Designing a minibinder against the exodeoxyribonuclease 7 small subunit

A tyrosine stands out on the helical surface of the exodeoxyribonuclease 7 small subunit from Acetoanaerobium, touched by both helices of a 92-residue starting minibinder. All structures and outcomes here come from computer prediction and are untested in the laboratory.

Target sequence: MKKNKDSLESLMKQLETITKELESNSLNLEESLKKYEEGIRIYKQCHDIINSAELKIKVLNDDNCDGGI

Starting binder: SRALIILLRWRKRKYKQEKKLLKLFLRAYKKFIPGFKAAIAAKKKSGKGSKETKKIKKLIKKMKKKAKELKKELKEIEKEIKKLEAKIRRLS

The two are predicted to dock like this:
């Protein structure tokens, strides 16, 4: 049950927030490492969402195959 | 055909979303790498050789590799979007 947190728009905004935190120059090394790992996780989630949509379209097209035309 | 146009439009939309994501993440990467390099330089000046410095150097290497991959991917995605736009225009 992670629908609203996992939306592409919400995740991209979180990634933008991480970038702004780095720009504020207020993070020490350990905090920066944590933000980097969080950024990687969010990026992977965004990438998966985008590619899952294409896989669903491909499956639907295969089910609607023209019978080999 | 209609099925082909619909598929091309969905692929274009997917690539546009991926372009947005890559641009955002590359901006974040541009901030991470200088920060980590500065932290290593500060530790070397204090005379503390450490396992921590080694780990951070390894991480910077991975980050540079990933950034190069993302820049390459962004170029390919921009090319694919232009190709798809031309195809859709011709078939529309």
């Amino acid at each position: 049950m992670k629908k609203n947190k996992d939306s592409l728009e919400s995740l991209m905004k979180q990634l933008e927030t991480i970038t702004k935190e780095l720009e504020s120059n207020s993070l020490n090394l350990e905090e920066s490492l944590k933000k980097y790992e969080e950024g990687i996780r969010i990026y992977k989630q965004c990438h998966d969402i985008i590619n899952s949509a294409e896989l669903k379209i491909k499956v639907l097209n295969d089910d609607n195959c023209d019978g080999g035309i | 055909s209609r099925a082909l146009i619909i598929l091309l439009r969905w692929r274009k939309r997917k690539y546009k979303q991926e372009k947005k994501l890559l641009k955002l993440f590359l901006r974040a990467y541009k901030k991470f790498i200088p920060g980590f390099k500065a932290a290593i330089a500060a530790k070397k000046k204090s005379g503390k050789g450490s396992k921590e410095t080694k780990k951070i150097k390894k991480l910077i290497k991975k980050m540079k590799k990933k950034a190069k991959e993302l820049k390459k991917e962004l170029k390919e995605i921009e090319k694919e979007i232009k190709k798809l736009e031309a195809k859709i225009r011709r078939l529309s």

That tyrosine is the target's Tyr36. Each variant makes one substitution in the binder and is compared with the best design so far, initially the starting binder.

1. Q: Leu7, in the binder's first helix, grazes the target's Ile57 and Asn61. What does L7I do?
A: The modelled interaction is essentially unchanged, so the starting design stays. Isoleucine brushes the same residues, and its different branching probably matters little at so light a contact.

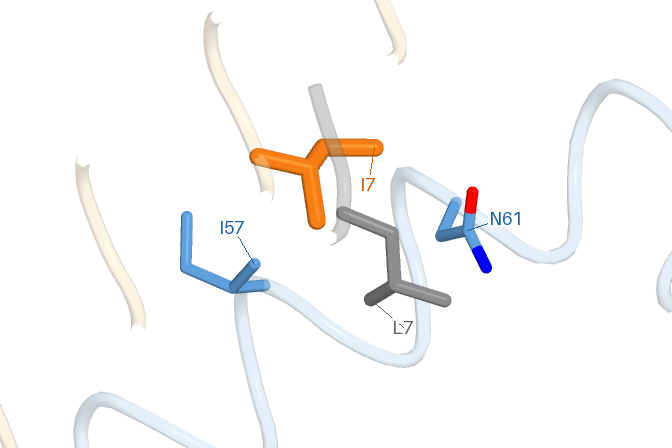
L7I beside the target's Ile57 and Asn61, with the old side chain gray, the new one orange and target residues blue. The close-ups each come from a single predicted structure, whose polar contacts are dashed; the text goes by what most predictions agree on, which may be fewer bonds.

2. Q: Glu52, in the binder's second helix, just reaches the target's Leu29. How does E52D fare?
A: The calculation has no preference, and the substitution is set aside. Aspartate keeps the charge on a shorter side chain, but the variant's placement is too uncertain to describe contacts.

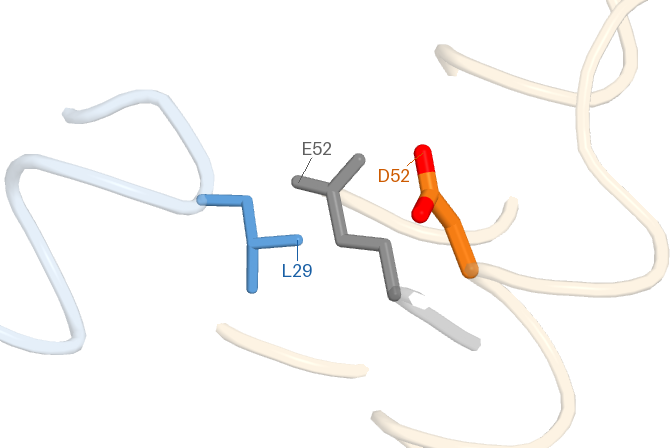
E52D with the target's Leu29.

3. Q: The binder's Phe32 nestles among the target's Ile18, Leu22, Lys35 and Tyr36. What follows from F32A?
A: Predicted affinity hardly moves, and phenylalanine stays. The contacts do not explain why losing a large ring makes so little difference. With no reliable model of this complex, it is weak evidence that the ring is dispensable.

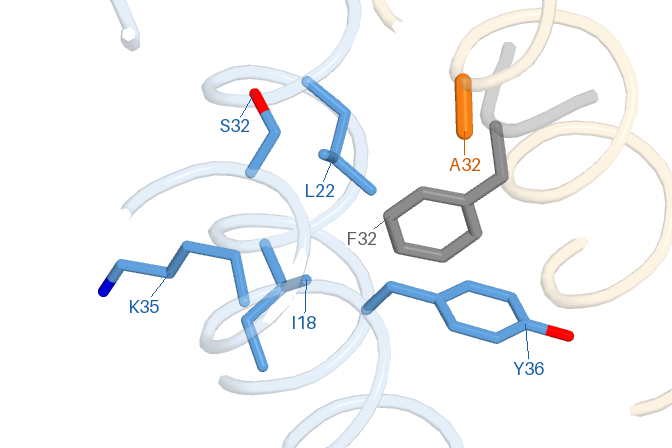
F32A with the target's Ile18, Leu22, Ser32, Lys35 and Tyr36.

4. Q: The binder's Lys20 lies against the target's Met12. What is the effect of K20F?
A: It is expected neither to help nor to hurt, and is dropped. The ring finds no lasting partner, and the binder moves. Its Leu7 gains the target's Ile57, while its Lys14 gains the target's Leu8 and a salt bridge to Glu9. The binder's Trp10, Gln17 and Leu21 lose the target's Ile57, Leu8 and Tyr43, respectively. These changes may cancel.

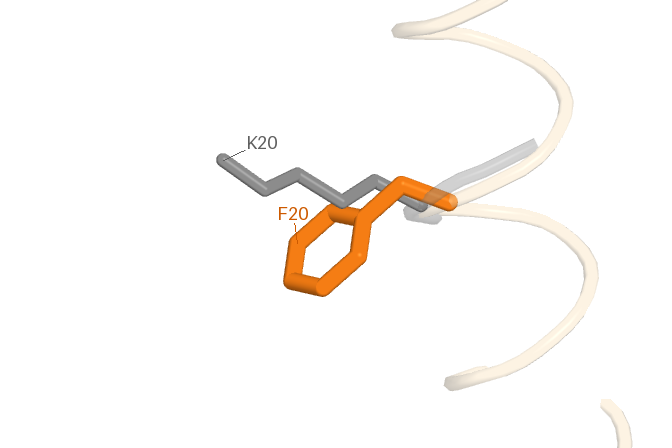
K20F, with the old binder laid onto the new pose and no target residue near enough to draw.

5. Q: The binder's Phe25 rests on the target's Leu15, Ile40 and Tyr43. What about F25L?
A: The modelled interaction gets weaker, so Phe25 remains. The variant cannot be placed with confidence, but leucine plausibly covers this hydrophobic patch less fully than a broad ring.

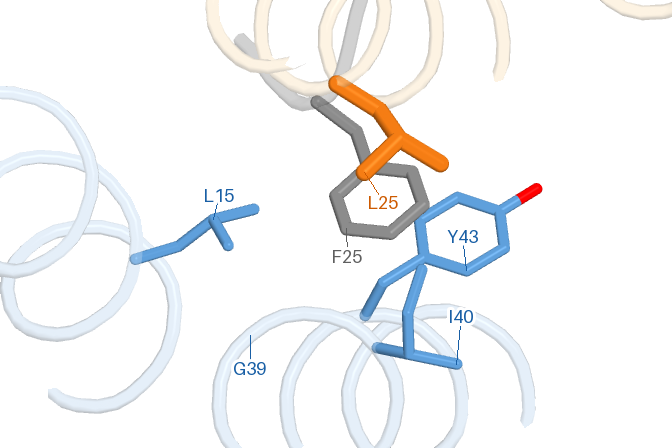
F25L with the target's Leu15, Gly39, Ile40 and Tyr43.

6. Q: The binder's Ala28 touches the target's Thr19. How is A28G judged?
A: It is disfavored by the calculation and discarded. No dependable pose emerges. Glycine removes the side chain and tends to loosen helices, and either effect could contribute.

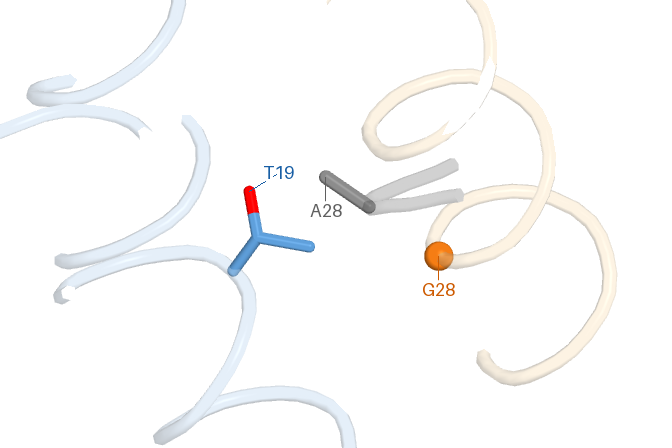
A28G with the target's Thr19.

7. Q: The binder's Leu22 leans on the target's Tyr43. What happens with L22I?
A: The complex is predicted to be about as stable, and leucine stays. The binder repositions, isoleucine holds no consistent contact, and the binder's Leu24 loses the target's Met12. The contacts leave the even outcome unexplained.

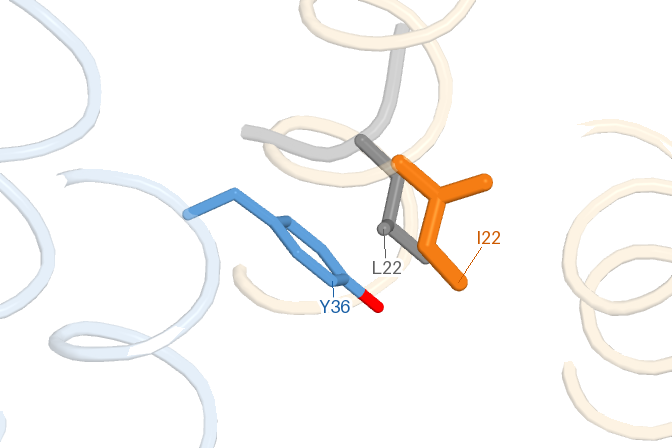
L22I near the target's Tyr36, with the old binder laid onto the new pose.

8. Q: The binder's Arg11 lightly brushes the target's Glu54. What does R11M bring?
A: It is expected to reduce affinity, so arginine is retained. The new arrangement is uncertain, but losing a positive charge near an acidic residue is a reasonable explanation.

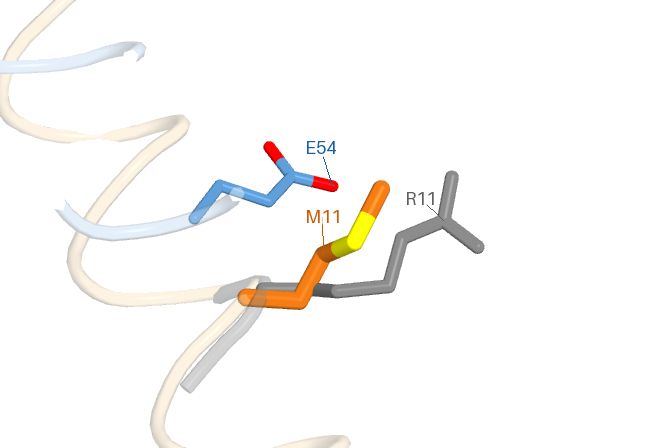
R11M near the target's Glu54, with the variant laid onto the earlier design's pose.

9. Q: The binder's Ala28 meets only the target's Thr19. What does A28F do?
A: The modelled interaction gets much stronger, and this becomes the best design so far. The ring reaches the target's Leu15, Tyr36 and Gly39. Because glycine has no side chain, Gly39 probably leaves a hollow that phenylalanine fills and alanine cannot. The result with A28G also fits a preference for bulk here.

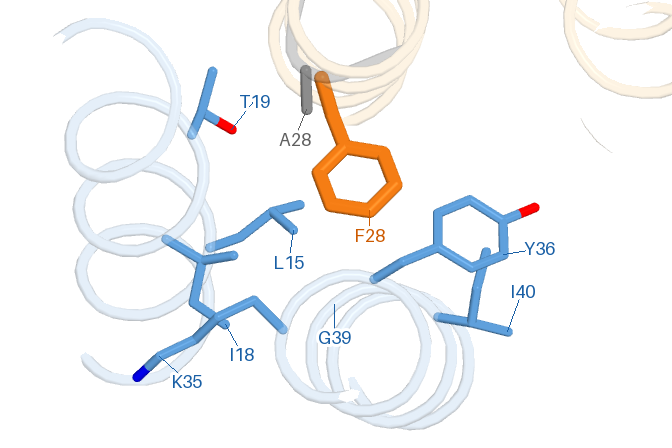
A28F with the target's Leu15, Ile18, Thr19, Lys35, Tyr36, Gly39 and Ile40.

10. Q: In this design, the binder's Lys31 lies along the target's Thr19 and forms a salt bridge with Glu23. How does K31L fare?
A: It is predicted to destabilize the complex greatly and is rejected. Leucine touches the target's Thr19, Leu22 and Glu23 but cannot form the bridge. The binder's Phe28 gains the target's Ile18 and Leu22, while its Phe32 loses Ile18 and Lys35 and its Leu24 loses Met12. Both the missing charge and the disturbed packing likely contribute.

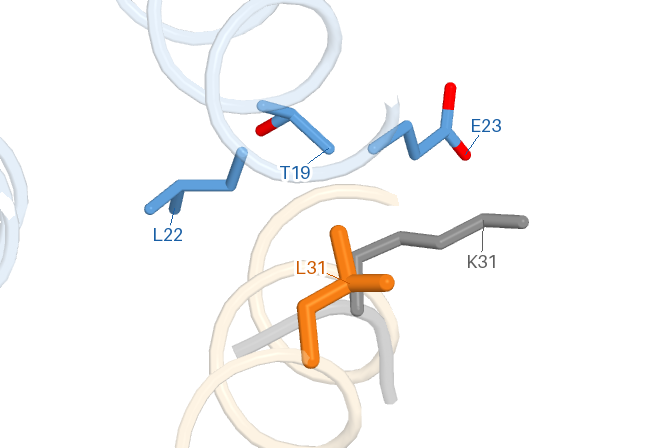
K31L with the target's Thr19, Leu22 and Glu23.

11. Q: The binder's Lys14 contacts the target's Ile50 and makes a salt bridge with Glu54. What comes of K14N?
A: A large gain in affinity is expected, and N14 joins F28 in the best design so far. Asparagine hydrogen-bonds to the backbone of the target's Ile50 and touches Ile57. The binder's Trp10 also gains the target's Leu60, and its Arg11 gains Ile57. The shorter polar side chain may let the helix settle closer, outweighing the lost bridge.

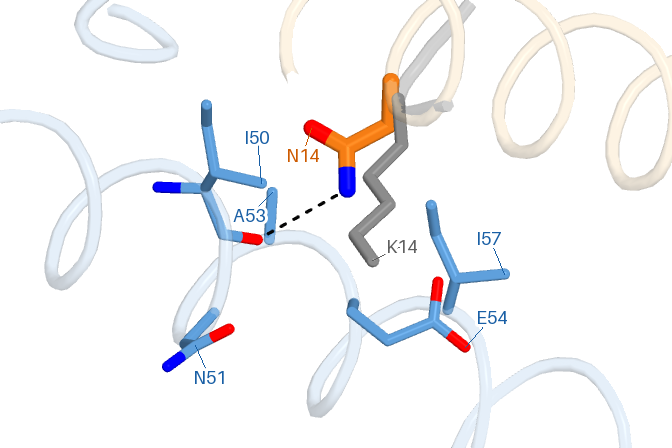
K14N with the target's Ile50, Asn51, Ala53, Glu54 and Ile57.

12. Q: The binder's Gln17 sits against the target's Leu8. What is the result of Q17D?
A: The calculation rates the two alike, so glutamine stays. Aspartate keeps that contact and adds a salt bridge to the target's Lys5. Such a pair near the chain's end is probably exposed to water and worth little.

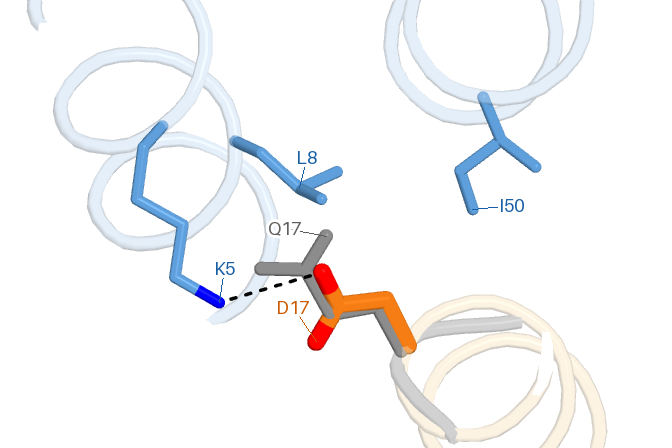
Q17D with the target's Lys5, Leu8 and Ile50.

13. Q: The binder's Leu7 now rests on the target's Ile57, Leu60 and Asn61. What does L7I do in this setting?
A: Predicted affinity stays level, and the substitution is not adopted. Isoleucine trades the target's Ile57 for Asn64 while keeping Leu60 and Asn61, apparently an even exchange.

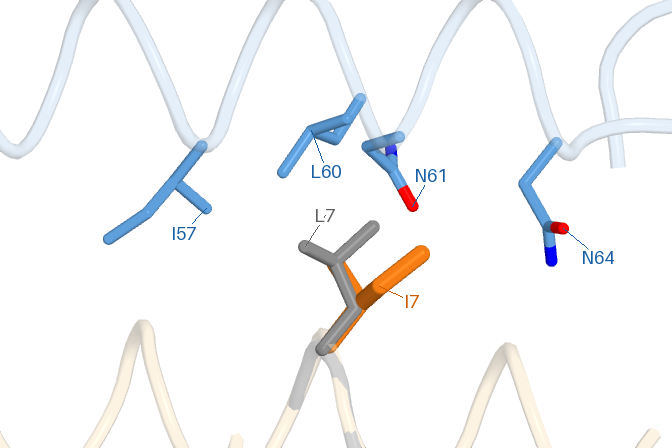
L7I with the target's Ile57, Leu60, Asn61 and Asn64.

14. Q: The binder's Lys31 still touches the target's Thr19 and pairs with Glu23. What about K31R?
A: It is expected to hurt, and lysine remains. Arginine preserves both contacts, including the salt bridge, so charge alone seems insufficient. As with K31L, the binder's Phe28 gains the target's Ile18 and Leu22 while its Phe32 loses Ile18. That shared rearrangement may be costly, with leucine paying extra for its missing charge.

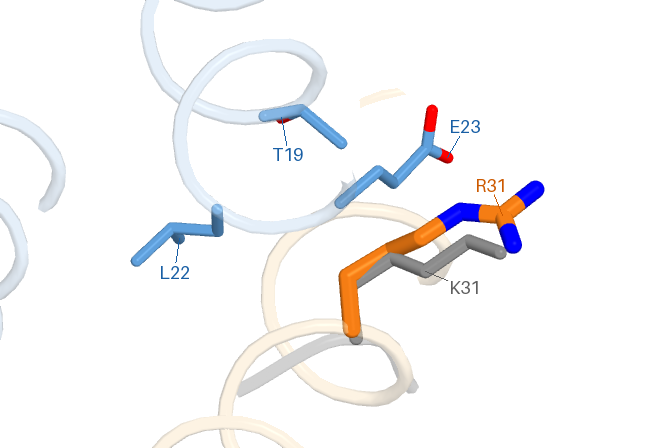
K31R with the target's Thr19, Leu22 and Glu23.

15. Q: Lys65, in the binder's second helix, has no persistent partner on the target. What follows from K65A?
A: The modelled interaction is about the same, and the substitution is left out. Alanine makes no lasting contact either, as suits a position outside the interface.

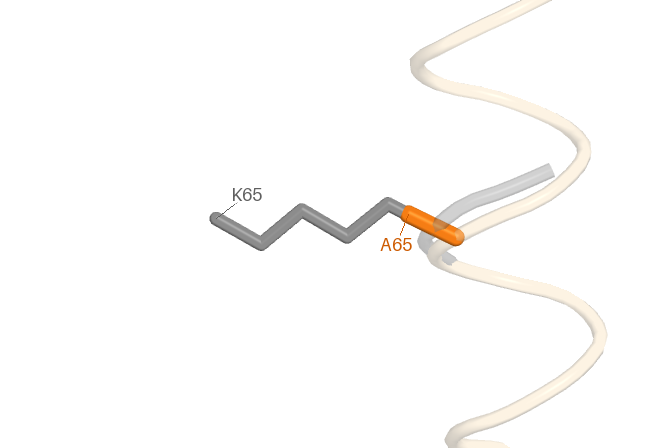
K65A, with no target residue near enough to draw.

16. Q: The binder's Glu52 now lies against the target's Leu29. How does E52D fare here?
A: No appreciable change in stability is predicted, so glutamate stays. The shorter aspartate lets go of Leu29, suggesting that this contact contributes little.

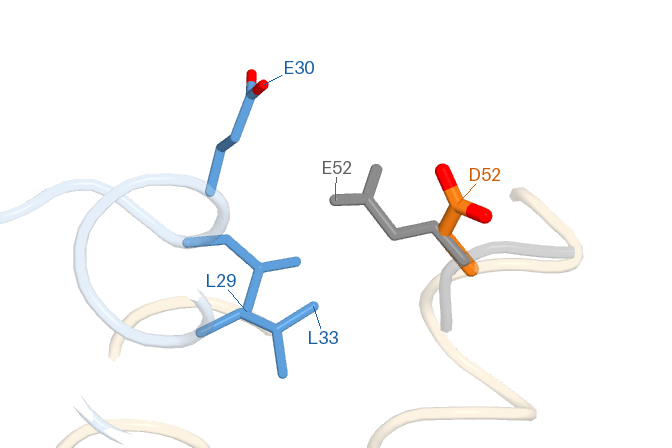
E52D with the target's Leu29, Glu30 and Leu33.

The best design overall is variant 11, carrying A28F and K14N. The calculation favors it far above the start and models its interface confidently.

Final binder: SRALIILLRWRKRNYKQEKKLLKLFLRFYKKFIPGFKAAIAAKKKSGKGSKETKKIKKLIKKMKKKAKELKKELKEIEKEIKKLEAKIRRLS

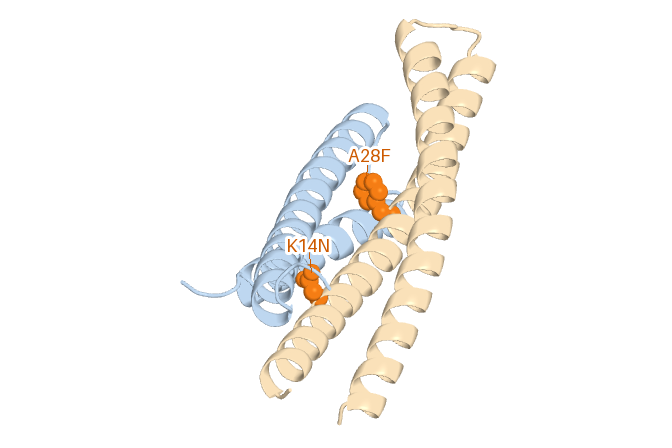
The whole final complex, with the target pale blue, the binder pale orange and the side chains that differ from the start as orange spheres.

What does this target want from a binder? The predictions favor a long helix with a hydrophobic face, including a large ring at binder position 28, beside the target's Leu15, Tyr36 and Gly39, and phenylalanine at 25, over Leu15, Ile40 and Tyr43. The binder's Leu21, Leu24, Phe32 and Phe36 extend that face in the model, with Leu59 and Met63 also covering the target's Tyr36, though none of these is individually shown to be essential.

Among polar residues, the predictions favor asparagine at binder position 14, bonded to the backbone of the target's Ile50, arginine at 11 near the target's Glu54, and lysine at 31 paired with the target's Glu23. They argue against shrinking the binder's side chains at 25 or 28, replacing its Arg11 with methionine, or exchanging its Lys31 for leucine or even arginine. The substitutions tried at binder positions 7, 17, 20, 22, 52 and 65 make little predicted difference.